The starting design was a 121-residue nanobody that lay sideways against a PASTA domain-containing protein from Dactylosporangium, touching it with both framework and CDR loops. Nothing here was measured: every structure and outcome is a computed prediction.

Target sequence: MGTMSSIRLTRVPNLAGQTPAEATAALRAAGLELGVIREIGPAGTMVVLEQSTLAMTVAPVGTRVNLLVGRR

Starting nanobody: QVQLVESGGGLVQAGDSLRLSCAASGLTSSIRVYGWFRQAPGREREFVASIFSSGDASYGTDSVKGRFAISRDNAKNTMYLQMNSLKPEDTAVYYCAAARRGSSGYPATYWGQGTQVTVSS

The predicted pose of the binder on its target:
Amino acid sequence: MGTMSSIRLTRVPNLAGQTPAEATAALRAAGLELGVIREIGPAGTMVVLEQSTLAMTVAPVGTRVNLLVGRR
Amino acid sequence: QVQLVESGGGLVQAGDSLRLSCAASGLTSSIRVYGWFRQAPGREREFVASIFSSGDASYGTDSVKGRFAISRDNAKNTMYLQMNSLKPEDTAVYYCAAARRGSSGYPATYWGQGTQVTVSS
């Protein structure tokens, strides 16, 4: 079987509601990378509110996914 | 509701530039992320670039990051994808997408109709 030099693709997980640590682990398990984390709202227990690469879409392996985090 | 309309596609030669536009209307103030995706024949629709309302951008590959730039014009509720140094491999239908906060914690996602970009060698 020959080696392809093309970009490999992966399915982006749904990170909503996860803690930043959980989201980072899920990204790495999918072959993705954590990008910028932006915090909004009052301090407290932070969870992912939005992800820069839409959940359940396809993205190249190694895509850096930005997170918007805040209180639930 | 949010409506998205893409424009700016066309037939160009390798090395050329194009700027795609995505005009948003409706509940646009609730959008937290805009994105561009592309779909070539026989392939899955794949992520190209996105931008948060904060201005933070993300790109699918280093090749795209070095050649494409996503931006937004808040006054016009329009976002753009500047595509430089186009290659035949960039040939695809390009789709604008947006996500806003939905009820019950599920994001509400909206898609445009797509605009064809064809890059000939």

Numbering runs sequentially along each chain and follows no antibody scheme. In the binder's CDR2, F52 rested across two target segments, D56 formed a salt bridge with target R38, and S50, A57 and S58 supplied hydrogen bonds. CDR1 met target E50 and S52. From the framework, F37 and W111 leaned on target T57, E44 paired with target R11, and F47 made a backbone hydrogen bond to target V58. Each candidate was built on the best design so far, the incumbent, and compared with it.

## Candidate 1: F52L

Binder F52, which touched target E50, Q51, S52, N66, L67 and L68, became leucine. With this mutation, interaction with the target was predicted to be disfavoured, and the incumbent stayed. Leucine lost target L68, while binder V33 gained contact with target L54 and binder S53 hydrogen-bonded to target E50. Those gains apparently could not replace the ring's broad surface.

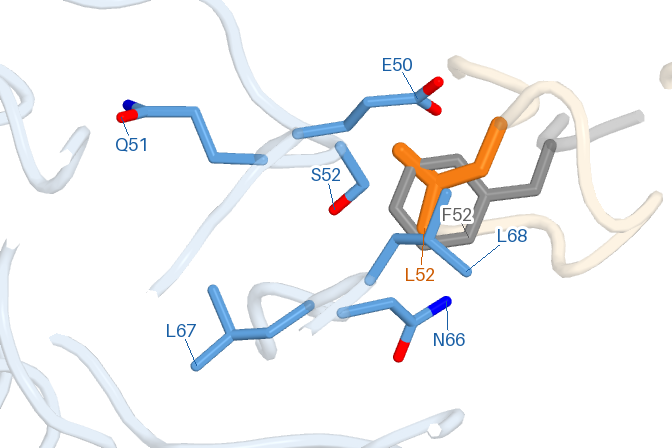
F52L beside target E50, Q51, S52, N66, L67 and L68, with the old side chain gray, the new one orange and target residues blue. In every panel, a dashed line is a polar contact in that particular model; only those that persist from model to model count as bonds in the text.

## Candidate 2: R32W

In CDR1, tryptophan replaced R32, which lay against target E50. Our model suggested that R32W greatly hindered recognition of the target. The binder could no longer be placed reliably. A rigid, neutral ring may be a poor substitute for a flexible, positive side chain beside a glutamate.

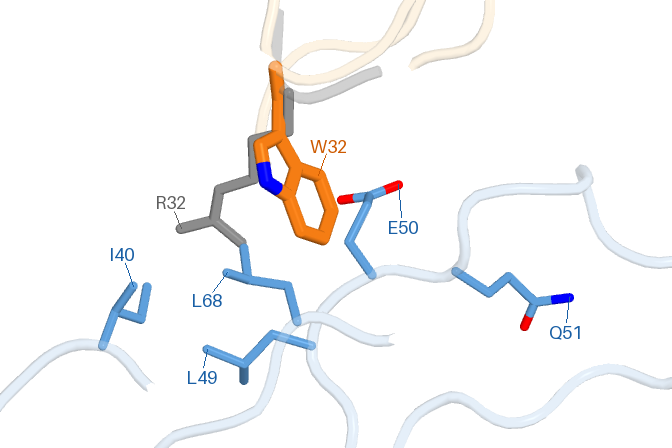
R32W laid onto the incumbent's pose, near target L49, E50 and L68.

## Candidate 3: S50P and S58Y

Binder S50 and S58, hydrogen-bonded to the backbone of target S52 and R64 respectively, became proline and tyrosine. The pair deserved a look for how severely it impaired predicted binding. No dependable complex emerged. Both small hydrogen-bonding side chains were gone, but the blame could not be divided between them.

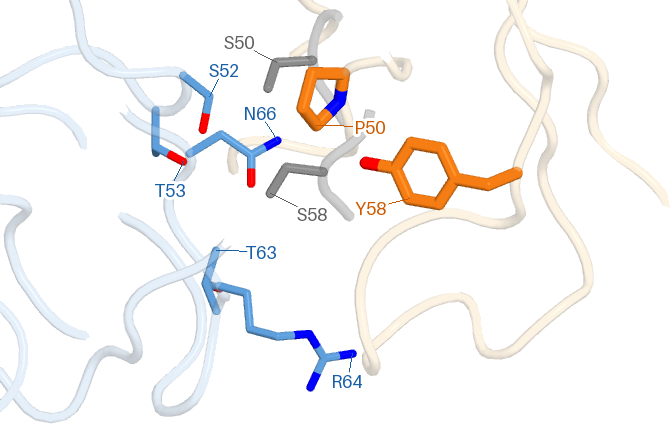
S50P and S58Y laid onto the incumbent's pose, near target S52, T53, T63 and R64.

## Candidate 4: S50Q

Binder S50 alone became glutamine, putting a longer polar group where a hydroxyl had met the backbone of target S52. In this variant, the modelled interaction was strongly disfavoured. Its placement was uncertain, but the result suggested that polarity was not enough: glutamine probably needed more room than the site offered.

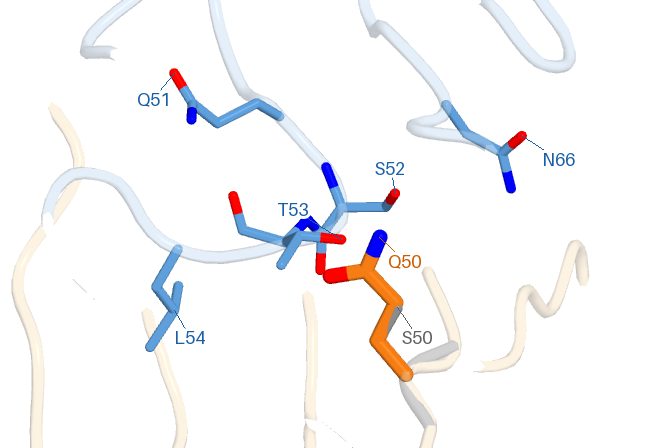
S50Q laid onto the incumbent's pose, near target Q51, S52 and T53.

## Candidate 5: S50T and A99G

Threonine replaced binder S50, the partner of target S52, and glycine replaced CDR3's A99, which grazed target E50 and L54. The model indicated that the pair badly hindered recognition, and it gave no trustworthy arrangement. Threonine keeps a hydroxyl, so its extra methyl may have crowded the site, or glycine may have loosened CDR3.

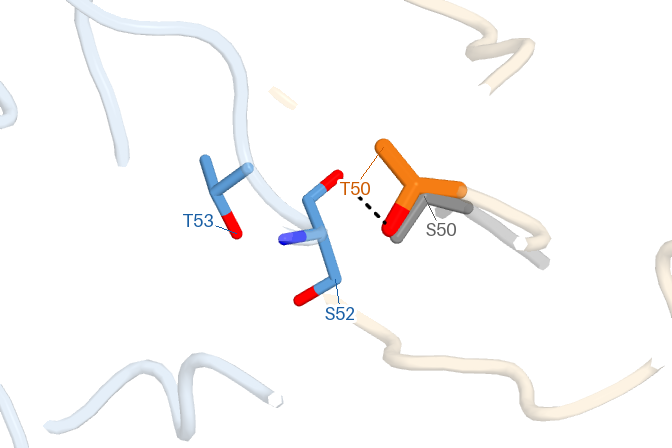
S50T beside target S52 and T53.

## Candidate 6: V33D

Binder V33, nestled against target E50 and S52, became aspartate. This mutation was notable for a steep fall in predicted binding. The nanobody found no convincing position. A likely reason was that a negative charge would have to shed water and sit beside the target's negative E50.

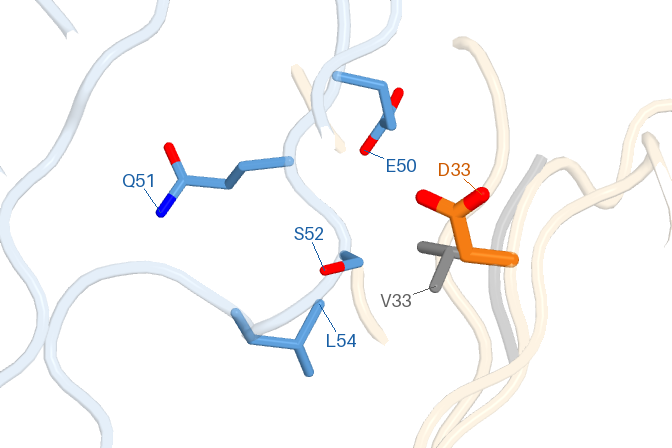
V33D laid onto the incumbent's pose, near target E50, S52 and L54.

## Candidate 7: F52L and G105V

Leucine again replaced binder F52, whose contacts stretched from target E50 to L68, while valine replaced CDR3's G105, which brushed target A16. With both mutations, the interaction was predicted to be heavily disfavoured. Target L68 was lost again, and valine made no lasting contact, though binder V33, S50 and S53 gained some. The setback exceeded that of F52L alone, suggesting that valine added a cost, perhaps by restricting the loop's shape.

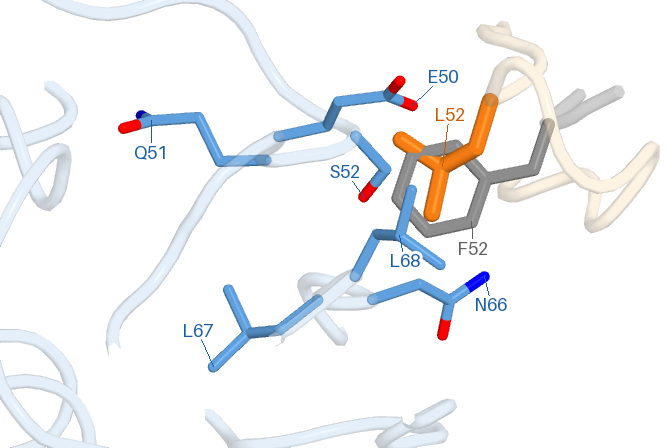
F52L in the double mutant, beside target E50, S52, N66 and L68.

## Candidate 8: F52Y

Tyrosine added a hydroxyl to binder F52, the ring lying over target E50 to S52 and N66 to L68. Our model suggested that this small addition greatly hindered recognition. No clear binding mode remained. The ring may have fitted too snugly to accept an extra polar group at its tip.

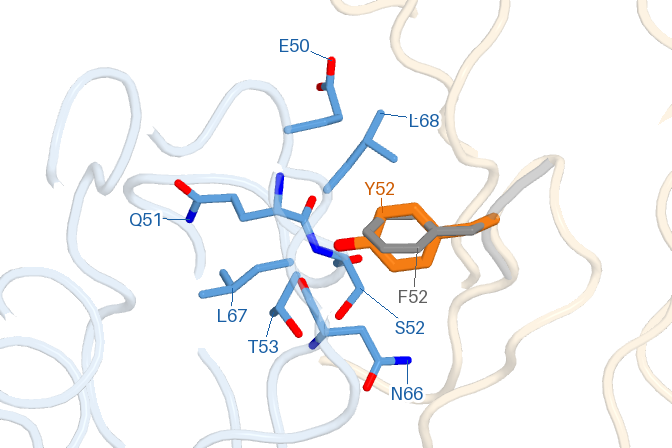
F52Y laid onto the incumbent's pose, near target Q51, S52, N66 and L67.

## Candidate 9: R32S and S50R

Binder R32, beside target E50, became serine, and binder S50, bonded to target S52, became arginine. What stood out was how sharply the swap impaired computed binding. The complex was too uncertain to read. Arginine at position 50 plausibly met the same shortage of space as glutamine, though losing R32 could also have mattered.

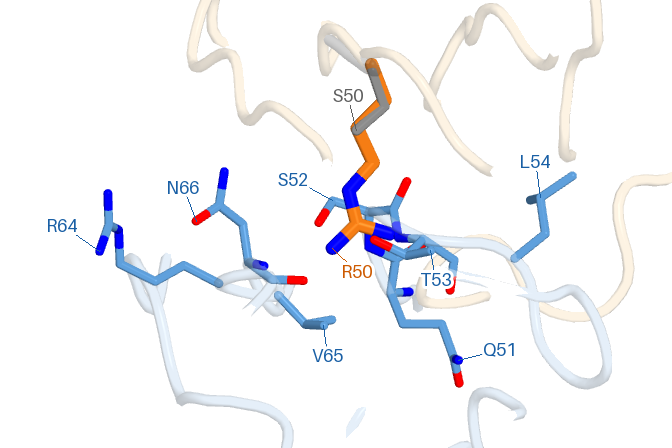
S50R laid onto the incumbent's pose, near target S52, T53, R64 and N66.

## Candidate 10: T109Y

In CDR3, tyrosine replaced T109, which only skimmed target L54. With T109Y, interaction with the target was predicted to be favoured, and this candidate became the incumbent. Y109 lay against target L54 and A55 and hydrogen-bonded to the backbone of A55. The longer side chain apparently bridged a gap, covering a nonpolar patch while finding a polar partner.

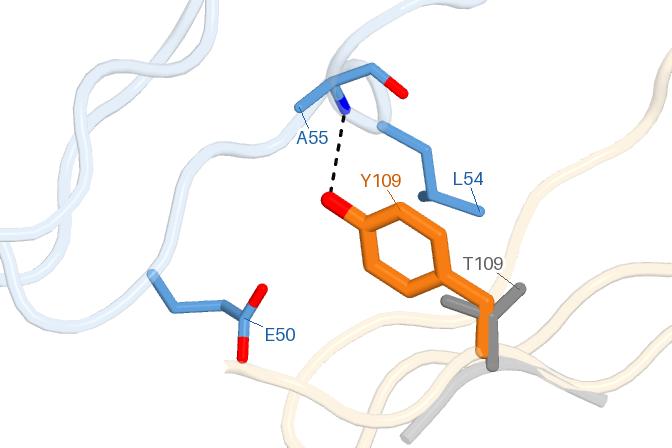
T109Y beside target E50, L54 and A55.

## Candidate 11: P107L

With Y109 now in place, binder P107, which rested on target E50, became leucine. The model suggested that P107L severely hindered recognition. Leucine held no stable contact with the target, and binder F52 lost target L68, although binder R32 gained a salt bridge to target E50. Proline's rigidity may have kept CDR3 in a shape that suited this surface.

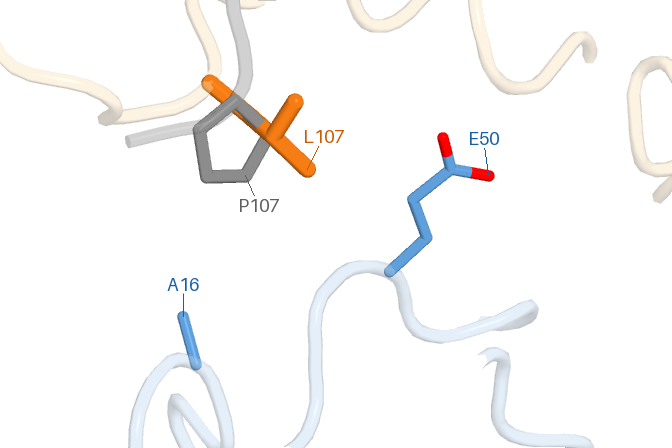
P107L with target A16 and E50.

## Candidate 12: F52G and Y109V

Two binder rings were removed: F52, spanning the target's E50 and L68 segments, became glycine, and Y109, on target L54 and A55, became valine. The pair was instructive for its large loss of predicted binding. No reliable placement survived. Lost packing surface was a likely cause, though this candidate could not separate the two sites.

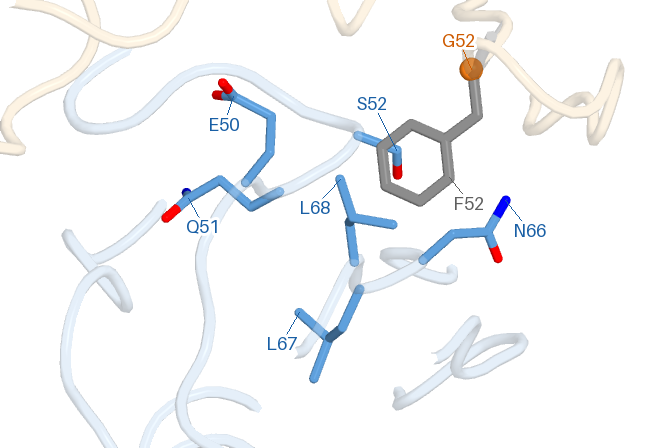
F52G laid onto the incumbent's pose, near target E50, S52, N66 and L68.

## Candidate 13: Y109V

Here valine alone replaced binder Y109, which covered target L54 and bonded to target A55. In this variant, the computed interaction was strongly disfavoured. Valine still touched target L54 but lost both the packing and the hydrogen bond at A55. Reaching that alanine therefore seemed central to the tyrosine's value.

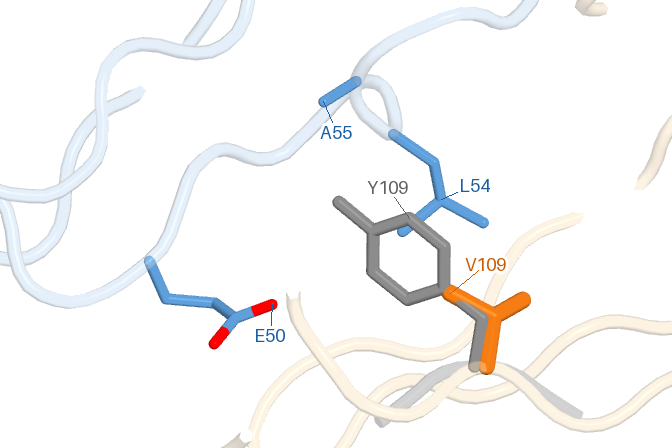
Y109V beside target E50, L54 and A55.

## Candidate 14: Y59P and Y109E

Binder Y59, in faint contact with target T63, became proline, and binder Y109, against target L54 and A55, became glutamate. Our model pointed to much poorer recognition and left the binding geometry unresolved. Proline may have distorted the strand leaving CDR2, and glutamate may have been ill suited to a nonpolar patch. Neither was tested alone.

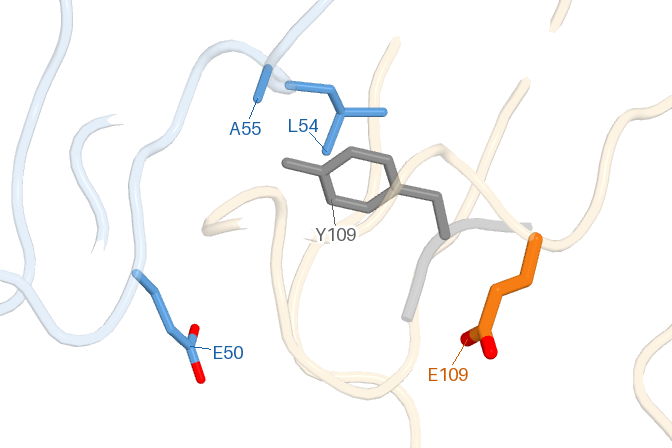
Y109E beside target E50, L54 and A55.

## Candidate 15: R32I and F52H

Binder R32, which in this incumbent touched target E50 and L68, became isoleucine. Binder F52, which shared those partners within its wider patch, became histidine. The combination drew attention for greatly weakening predicted binding. With no credible complex to inspect, the lost positive charge and the smaller, more polar ring both remained possible causes.

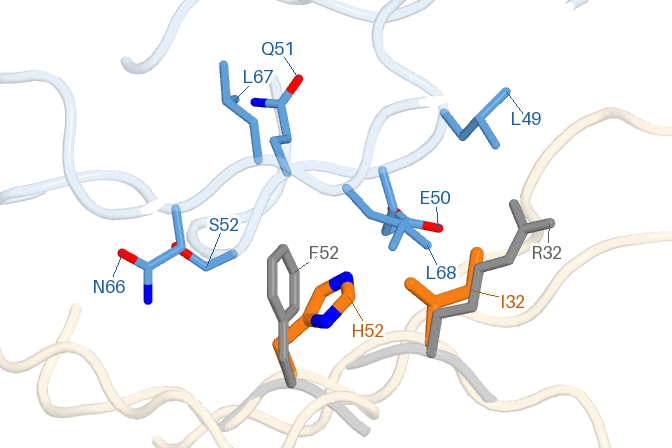
R32I and F52H laid onto the incumbent's pose, near target E50, N66 and L68.

## Candidate 16: S54L and A57P

In CDR2, leucine replaced S54, which lightly touched target R38, and proline replaced A57, whose backbone hydrogen-bonded to target N66. With this pair, the interaction was predicted to be favoured, and both mutations joined Y109 in a new incumbent.

Binder L54 lay along target R38 and bonded to it through its own backbone. Binder P57 kept the bond to target N66, and the backbone of binder D56 gained one. Leucine may have exploited the nonpolar stretch of the arginine while proline steadied the loop, but the credit belonged to the pair.

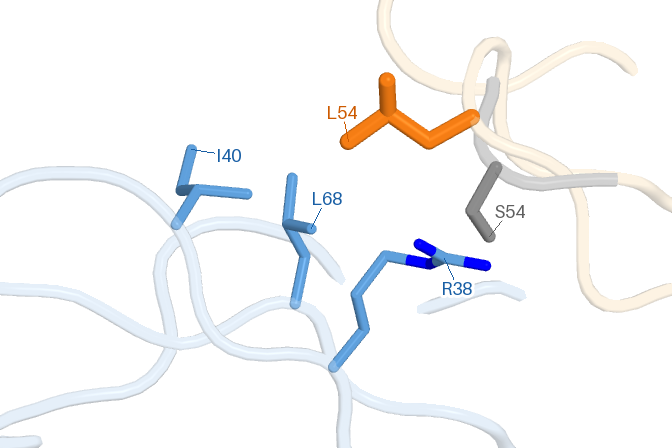
S54L beside target R38, I40 and L68.

## Candidate 17: S50L

Binder S50, still hydrogen-bonded to the backbone of target S52, became leucine. The model suggested that S50L greatly hindered recognition, and the incumbent stayed. No well-defined complex was found. Leucine added bulk and removed the hydroxyl, consistent with a tight polar site that suited serine better than any replacement tried.

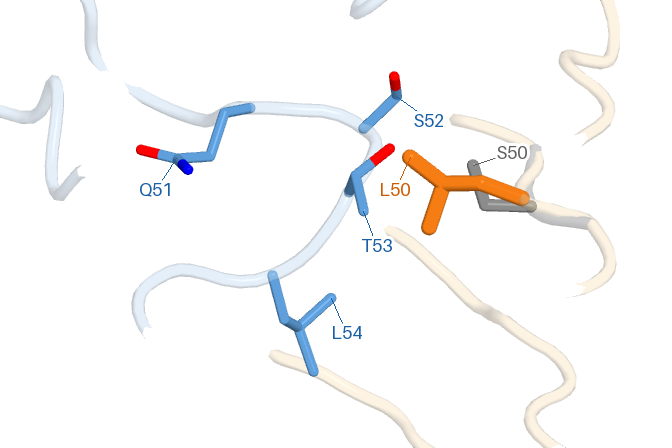
S50L laid onto the incumbent's pose, near target S52, T53 and L54.

## The final design and what the target wants

The best design was candidate 16, carrying S54L, A57P and T109Y. Its predicted binding was far better than the starting design's, and its interface was modelled with confidence.

Final nanobody: QVQLVESGGGLVQAGDSLRLSCAASGLTSSIRVYGWFRQAPGREREFVASIFSLGDPSYGTDSVKGRFAISRDNAKNTMYLQMNSLKPEDTAVYYCAAARRGSSGYPAYYWGQGTQVTVSS

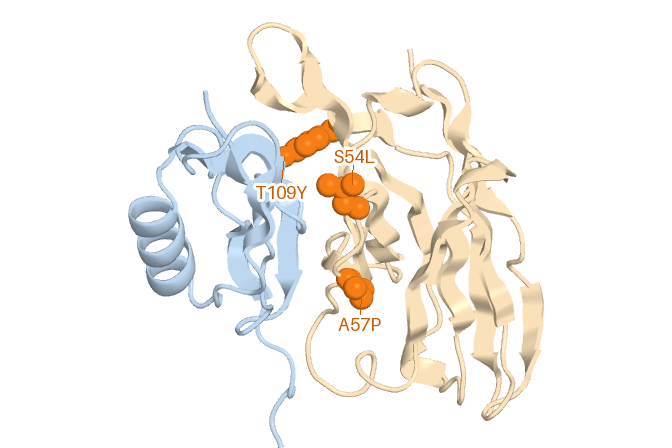
The final complex, with the target pale blue, the binder pale orange and the side chains of S54L, A57P and T109Y as orange spheres.

The predictions favoured a binder closely fitted to the target's stretch from E50 to A55 and its neighbouring N66 to L68 segment. At the centre, they preferred serine at binder position 50, small and able to bond to the target backbone, and phenylalanine at 52, broad and nonpolar. Around target E50, they favoured keeping the binder's long, positive R32, small nonpolar V33 and rigid P107. Framework residues F37, E44, E46, F47 and W111 also made contact, but were never varied.

The predicted gains came from candidates that filled out marginal contacts. Binder position 109 did best with tyrosine, long enough to cover target L54 and hydrogen-bond to target A55. Leucine at binder position 54 and proline at 57 were favoured together, engaging target R38 and N66 alongside binder D56.

The predictions argued against extra bulk at binder position 50, a smaller or more polar side chain at 52, tryptophan at 32, a negative charge at 33, leucine at 107 and a short side chain at 109. They favoured preserving the snug centre and extending the contacts around it.